An antibody Fv against a poly(3-hydroxyalkanoate) depolymerase

Let us begin with a glutamate. It sat on a helix of our target, a poly(3-hydroxyalkanoate) depolymerase from Bacillales or one domain of it, where both chains of an antibody Fv reached it. Every structure and binding outcome here was computed, and none was measured.

The target sequence was: MNRQEITAVIIKNLYEIVPELEGRELRPEDRLSDLGLNSIDRADLISMVMEDLSLLQNQRSQFVGMSSIGELADGFLGKL

The starting antibody was: VH: QVQLVQSGAEVKKPGASVKVSCKASGYTFNKLAINWMRQAPGQGLEWMGWIITSNGFPKYADKFQGRVTFTLDTSISTAYMELSRLRSDDTAVYYCARPLEGTGAYAYWGQGTLVTVSS VL: DVVMTQSPLSLPVTLGQPASISCRSSQSLVSTNLENRLHWYLQKPGQSPQLLIYKASNRASGVPDRFSGSGSGTDFTLKISRVEAEDVGVYYCMQYLGRNKTFGQGTKLEIK

Predicted starting complex, target first:
Amino acid sequence: MNRQEITAVIIKNLYEIVPELEGRELRPEDRLSDLGLNSIDRADLISMVMEDLSLLQNQRSQFVGMSSIGELADGFLGKL
Amino acid sequence: QVQLVQSGAEVKKPGASVKVSCKASGYTFNKLAINWMRQAPGQGLEWMGWIITSNGFPKYADKFQGRVTFTLDTSISTAYMELSRLRSDDTAVYYCARPLEGTGAYAYWGQGTLVTVSS
Amino acid sequence: DVVMTQSPLSLPVTLGQPASISCRSSQSLVSTNLENRLHWYLQKPGQSPQLLIYKASNRASGVPDRFSGSGSGTDFTLKISRVEAEDVGVYYCMQYLGRNKTFGQGTKLEIK
């Protein structure tokens, strides 16, 4: 998968976790906190994206501290 | 002004497929998701799913998973909904809708497309 | 799925009188950000639905102030302070918390 494909998976899961975002354009530079995700939502996002990418959940700690859509996409790209 | 204009009414036999178009104008098409709903005669509204117009990624309601496909033609600002293996209880008015920016609430609706499935 | 139950299903009202429509969800619609994920729509005869109230209590642009929404959690109410002839139609609540978005069955408002 390339960065664009991983970004699309992240955006899909963002719309599922925070349905209000359907009325908002999402960009790689958007910060997860600015999109209305609290710590529970952020953990859910990471787990859901990892499941969609077939990554083992025991690797989840490696994505802690990634704060934007693009940063997260780059993190996942590095594990694939 | 924001407009969503849908294709005209269709009559189909059971087992066929139908493809309804939704042409958007008055805003930047690839910025906001398109949602699809339907309403059987004399009945309430039913959500079918959405498509993200910036990348074409769809979400289908569980009831329609495997029978419905959402697609885009961004060059003409148009979304499509295709429903396959039609049966008589698929007779409904089909709507496309777009959310109000930043809210997830459907502020703009197409005029609806009647699809009639009869033998 | 989250089940949305409206009452009443049929609401005959005298012009100029108030009307009240109830919507109850099978589970709480309060998000982790403490917002109520409930919208209200009106479908006038022969028309597409139109947005009235979003996030339980916010009036959409162009909606008269005689319409108001209230409630939280599982119990929500749409009120019309004085019903006018143009208010005739079917009112739907909709939730968007769950995996599938679901509507109430509708409340048909008629002038008696």

Antibody residues are marked HC or LC, for heavy or light chain, and numbered sequentially along each chain. Unmarked residues belong to the target.

Our glutamate, E22, took hydrogen bonds from HC N35 and HC W50 and formed a salt bridge with LC K101. Nearby, P19 and E20 lay against LC R37 and LC Y96. This design was our first running best.

The first step, HC L32F in CDR-H1, weakened the predicted association with the target. The leucine had rested on G23, and the variant could not be placed reliably. A rigid ring may have fitted poorly in this setting, but there were no new contacts to confirm that.

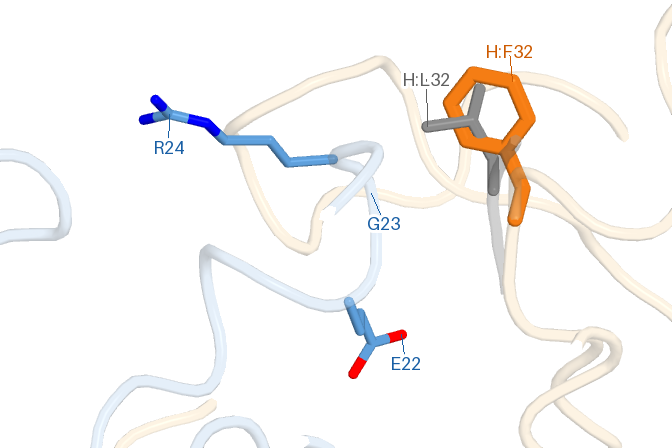
HC L32F beside E22, G23 and R24, with the old side chain gray, the new one orange and target residues blue. Dashes in these pictures mark polar contacts in a single prediction; the text follows the consensus of the predictions, so the two can differ.

Note that HC N35R, in the same loop, was expected to weaken the complex. The asparagine had hydrogen-bonded to E22, and arginine gave no trustworthy pose. Its charge suits a glutamate, so its length was the likelier problem.

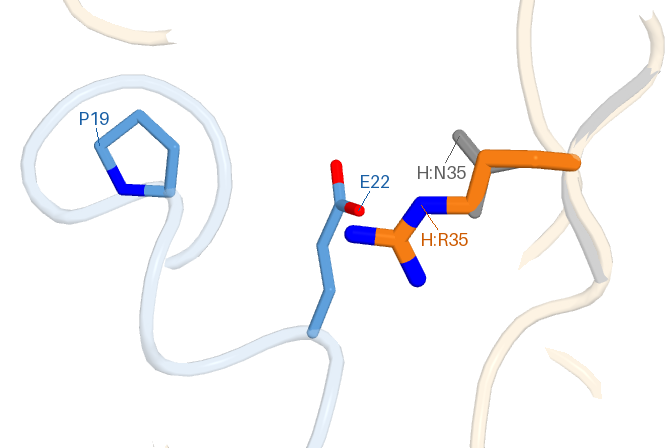
HC N35R laid onto the earlier design's pose, with P19 and E22.

There was reason to expect that LC Y96D, in CDR-L3, made binding much weaker. The tyrosine had covered P19 and E20 and hydrogen-bonded to the latter. The variant's placement was uncertain, but aspartate presumably gave up that ring surface while bringing a negative charge toward E20.

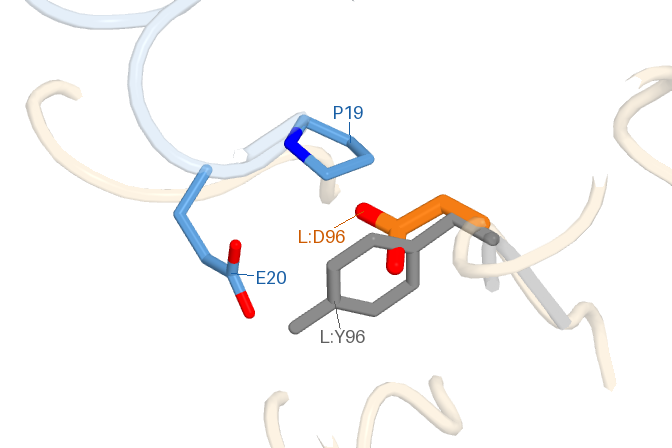
LC Y96D laid onto the earlier pose, with P19 and E20.

Introduced into this binder, LC K101L was a large setback for predicted binding. This CDR-L3 lysine had supplied the salt bridge to E22, and no dependable complex emerged without it. Leucine probably left the carboxylate short of a charged partner.

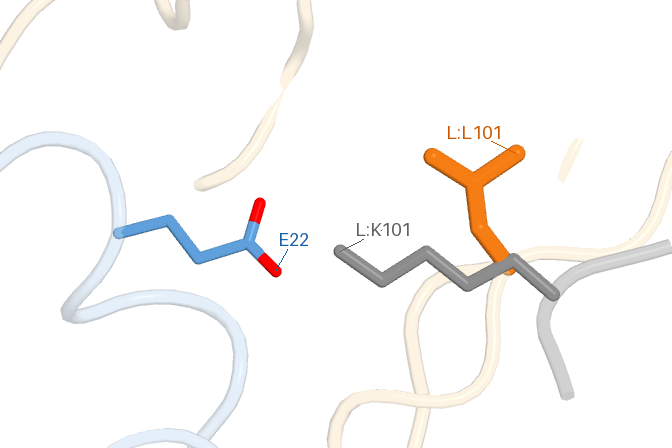
LC K101L laid onto the earlier pose, with E22.

Relative to the running best, HC G104K in CDR-H3 greatly weakened the modelled association. The glycine had only grazed P19, E20 and E22, and the lysine variant found no convincing pose. Despite the acids nearby, there was probably too little room for so long a side chain.

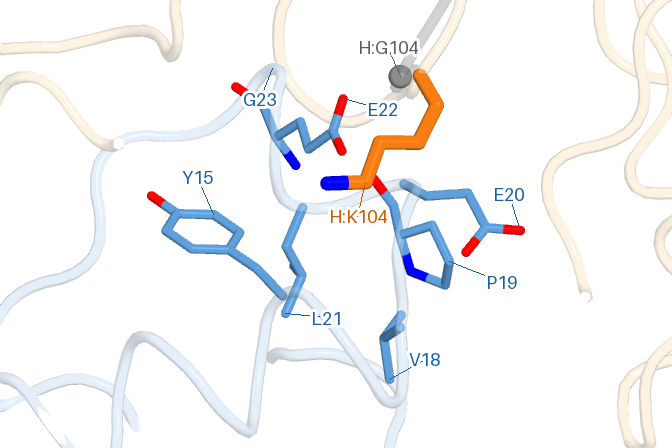
HC G104K laid onto the earlier pose, with Y15 and the stretch from V18 to G23.

At the same position, HC G104A was expected to strengthen the complex greatly. Alanine settled against P19, which glycine had hardly reached. HC A33 also gained packing on Y15, HC I52 met K12, and HC T103 formed a backbone hydrogen bond with G23. One methyl group apparently filled a small gap, and may have steadied the loop too. This became the running best.

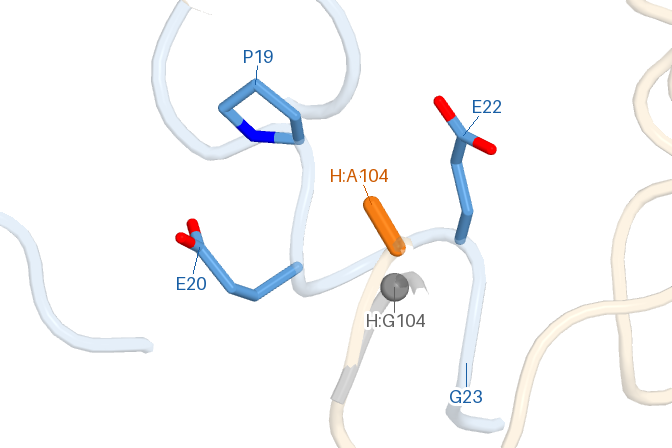
HC G104A with P19, E20, E22 and G23.

There was reason to expect that HC K31D, in CDR-H1, made binding weaker. The lysine had leaned on E25. Aspartate kept that contact and added a backbone hydrogen bond, but put two negative charges together, and packing on A8, K12 and Y15 was lost elsewhere. Repulsion plausibly outweighed the new bond, and the lysine stayed.

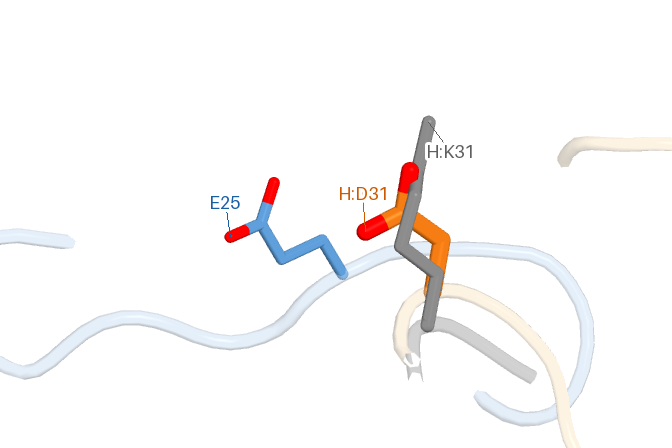
HC K31D with E25.

Introduced together, HC L32F/F57V improved predicted binding and became the running best. HC F32 kept the leucine's contact with G23 but not R24. In CDR-H2, HC V57 kept the old ring's contact with K12 but not A8, while HC P99 lost G23. Those losses did not explain the gain. Recall that HC L32F alone had hurt the starting design. Both its background and its partner now differed, so neither substitution could take sole credit.

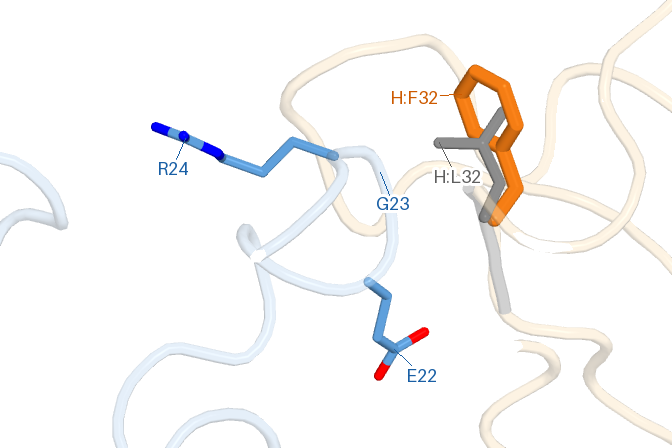
HC L32F with E22, G23 and R24.

Relative to that running best, HC W50F in CDR-H2 sharply weakened the computed association. Tryptophan had lain against Y15 and E16 while donating a hydrogen bond to E22. Phenylalanine touched Y15 and E22 but had no donor. Although LC Y96 gained packing on E20, other HC contacts with K12, Y15 and E16 fell away. A wholly nonpolar ring may have been a poor neighbour for E22.

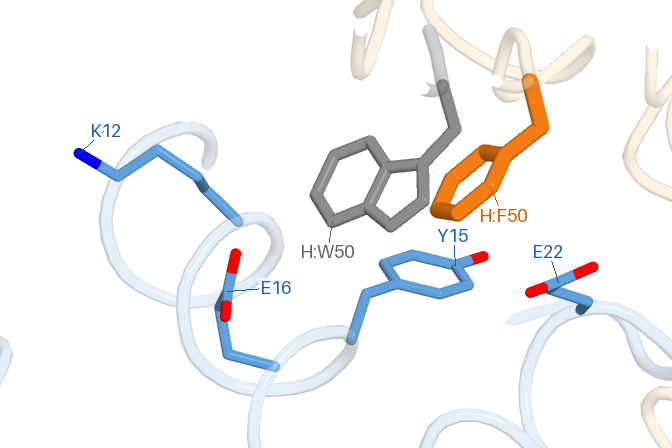
HC W50F with K12, Y15, E16 and E22.

Note that HC N35Y/A104N was expected to weaken the complex severely. It replaced both a hydrogen-bond partner of E22 and the methyl group on P19, and no reliable pose resulted. Both side chains grew, which suggested crowding, although the step could not tell us which mattered more.

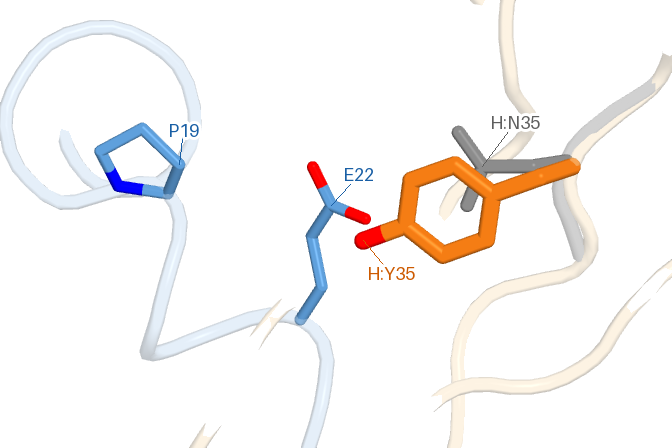
HC N35Y laid onto the earlier pose, with P19 and E22.

There was reason to expect that LC T32S, in CDR-L1, made binding neither stronger nor weaker. Serine kept the hydrogen bond to D41 and lost a backbone-mediated one to N38. That bond and threonine's methyl group seemed dispensable, but with nothing gained, threonine stayed.

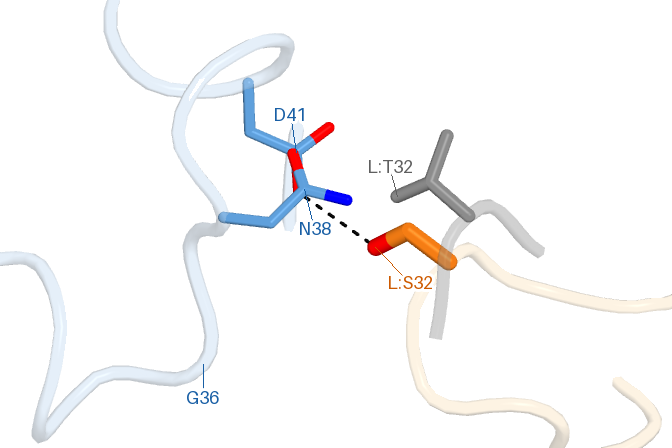
LC T32S with G36, N38 and D41.

Introduced into this binder, HC L100N/LC T32N was neutral for predicted binding and was not kept. HC N100, in CDR-H3, merely brushed G23, as leucine had. LC N32 lost the bond to N38 but still hydrogen-bonded to D41 and now packed against it. HC T103 added a backbone bond with E20, to no evident net benefit.

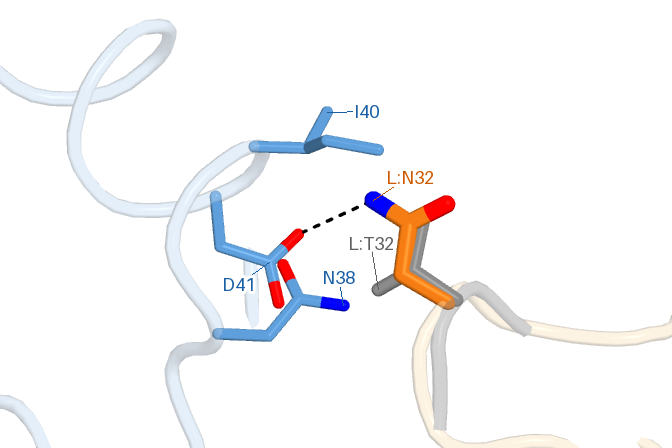
LC T32N with N38, I40 and D41.

Relative to the running best, HC W50Y/T103G did not appreciably alter the modelled association, and it was set aside. Like phenylalanine, tyrosine touched Y15 and E22 without tryptophan's hydrogen bond, and HC A33 again lost Y15. HC G103 kept the backbone bond with G23 and added one with E20. So tryptophan's bond was not indispensable: either tyrosine's polar hydroxyl or a more flexible CDR-H3 may have compensated.

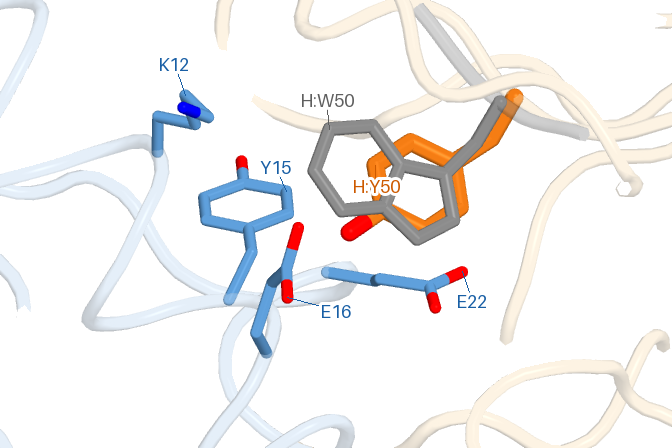
HC W50Y with K12, Y15, E16 and E22.

In CDR-L2, LC A60Y was expected to leave the complex essentially unchanged. Neither residue made a lasting contact with the target, so the ring presumably had nothing to work on. Alanine remained.

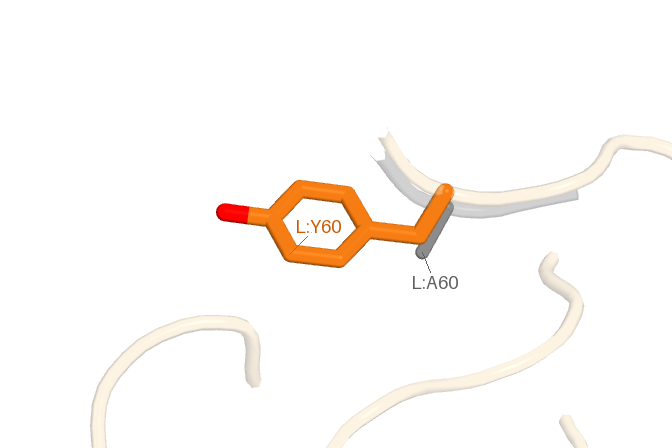
LC A60Y, with no target residue close enough to be drawn.

There was reason to expect that LC T32Y/Y96N made binding weaker. LC Y32 rested on N38 but made neither of threonine's hydrogen bonds. LC N96 scarcely reached P19 and lost the bond to E20, while LC N33 let go of the G36 backbone. Either substitution could have been responsible, and neither was carried forward.

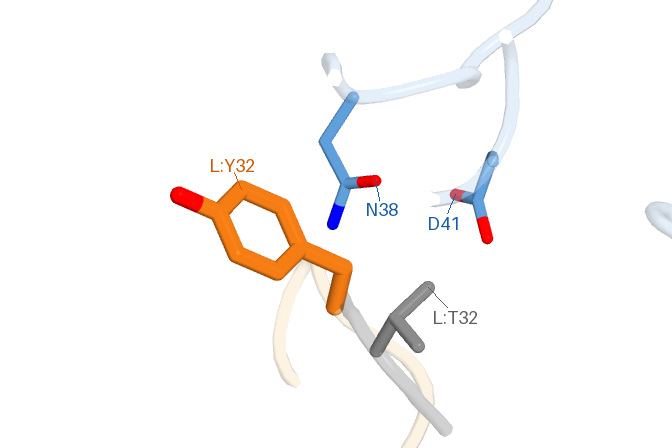
LC T32Y with N38 and D41.

Introduced into CDR-L1, LC E35I was an improvement for predicted binding and was kept. The antibody's glutamate had sat close to the like-charged E20, whereas isoleucine made only glancing contact with it. LC N33 gained a hydrogen bond to N38, and LC Y96 gained packing on E20. The benefit probably came more from relieving repulsion than from isoleucine's own packing.

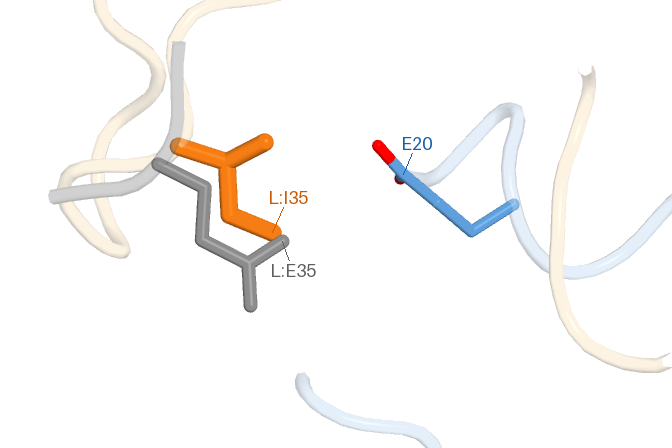
LC E35I with E20.

The best design overall thus carried HC L32F/F57V/G104A and LC E35I, and was predicted to bind far better than the start.

Its sequence was: VH: QVQLVQSGAEVKKPGASVKVSCKASGYTFNKFAINWMRQAPGQGLEWMGWIITSNGVPKYADKFQGRVTFTLDTSISTAYMELSRLRSDDTAVYYCARPLEGTAAYAYWGQGTLVTVSS VL: DVVMTQSPLSLPVTLGQPASISCRSSQSLVSTNLINRLHWYLQKPGQSPQLLIYKASNRASGVPDRFSGSGSGTDFTLKISRVEAEDVGVYYCMQYLGRNKTFGQGTKLEIK

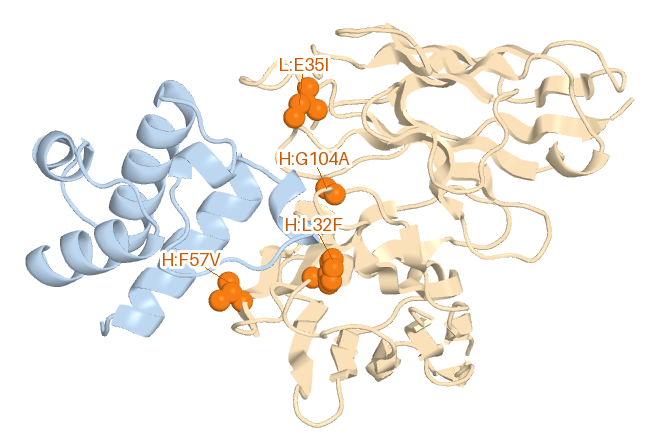
The whole final complex, with the target pale blue, the binder pale orange and side chains that differ from the start as orange spheres.

So what did this target want? Around E22, the predictions favored a compact hydrogen-bond donor at HC 35, a positive charge at LC 101, and tryptophan at HC 50, with tyrosine tolerated alongside HC T103G. Around P19 and E20, they favored a methyl group at HC 104, tyrosine at LC 96 and an uncharged residue at LC 35, with LC R37, never varied, supplying a salt bridge. At the edges, small polar residues able to bond with D41 served at LC 32, and HC F32 and HC V57 were favored as a pair. The predictions argued against acids facing E20 or E25, and against bulky side chains at HC 35 or HC 104, even when their charge complemented the target's.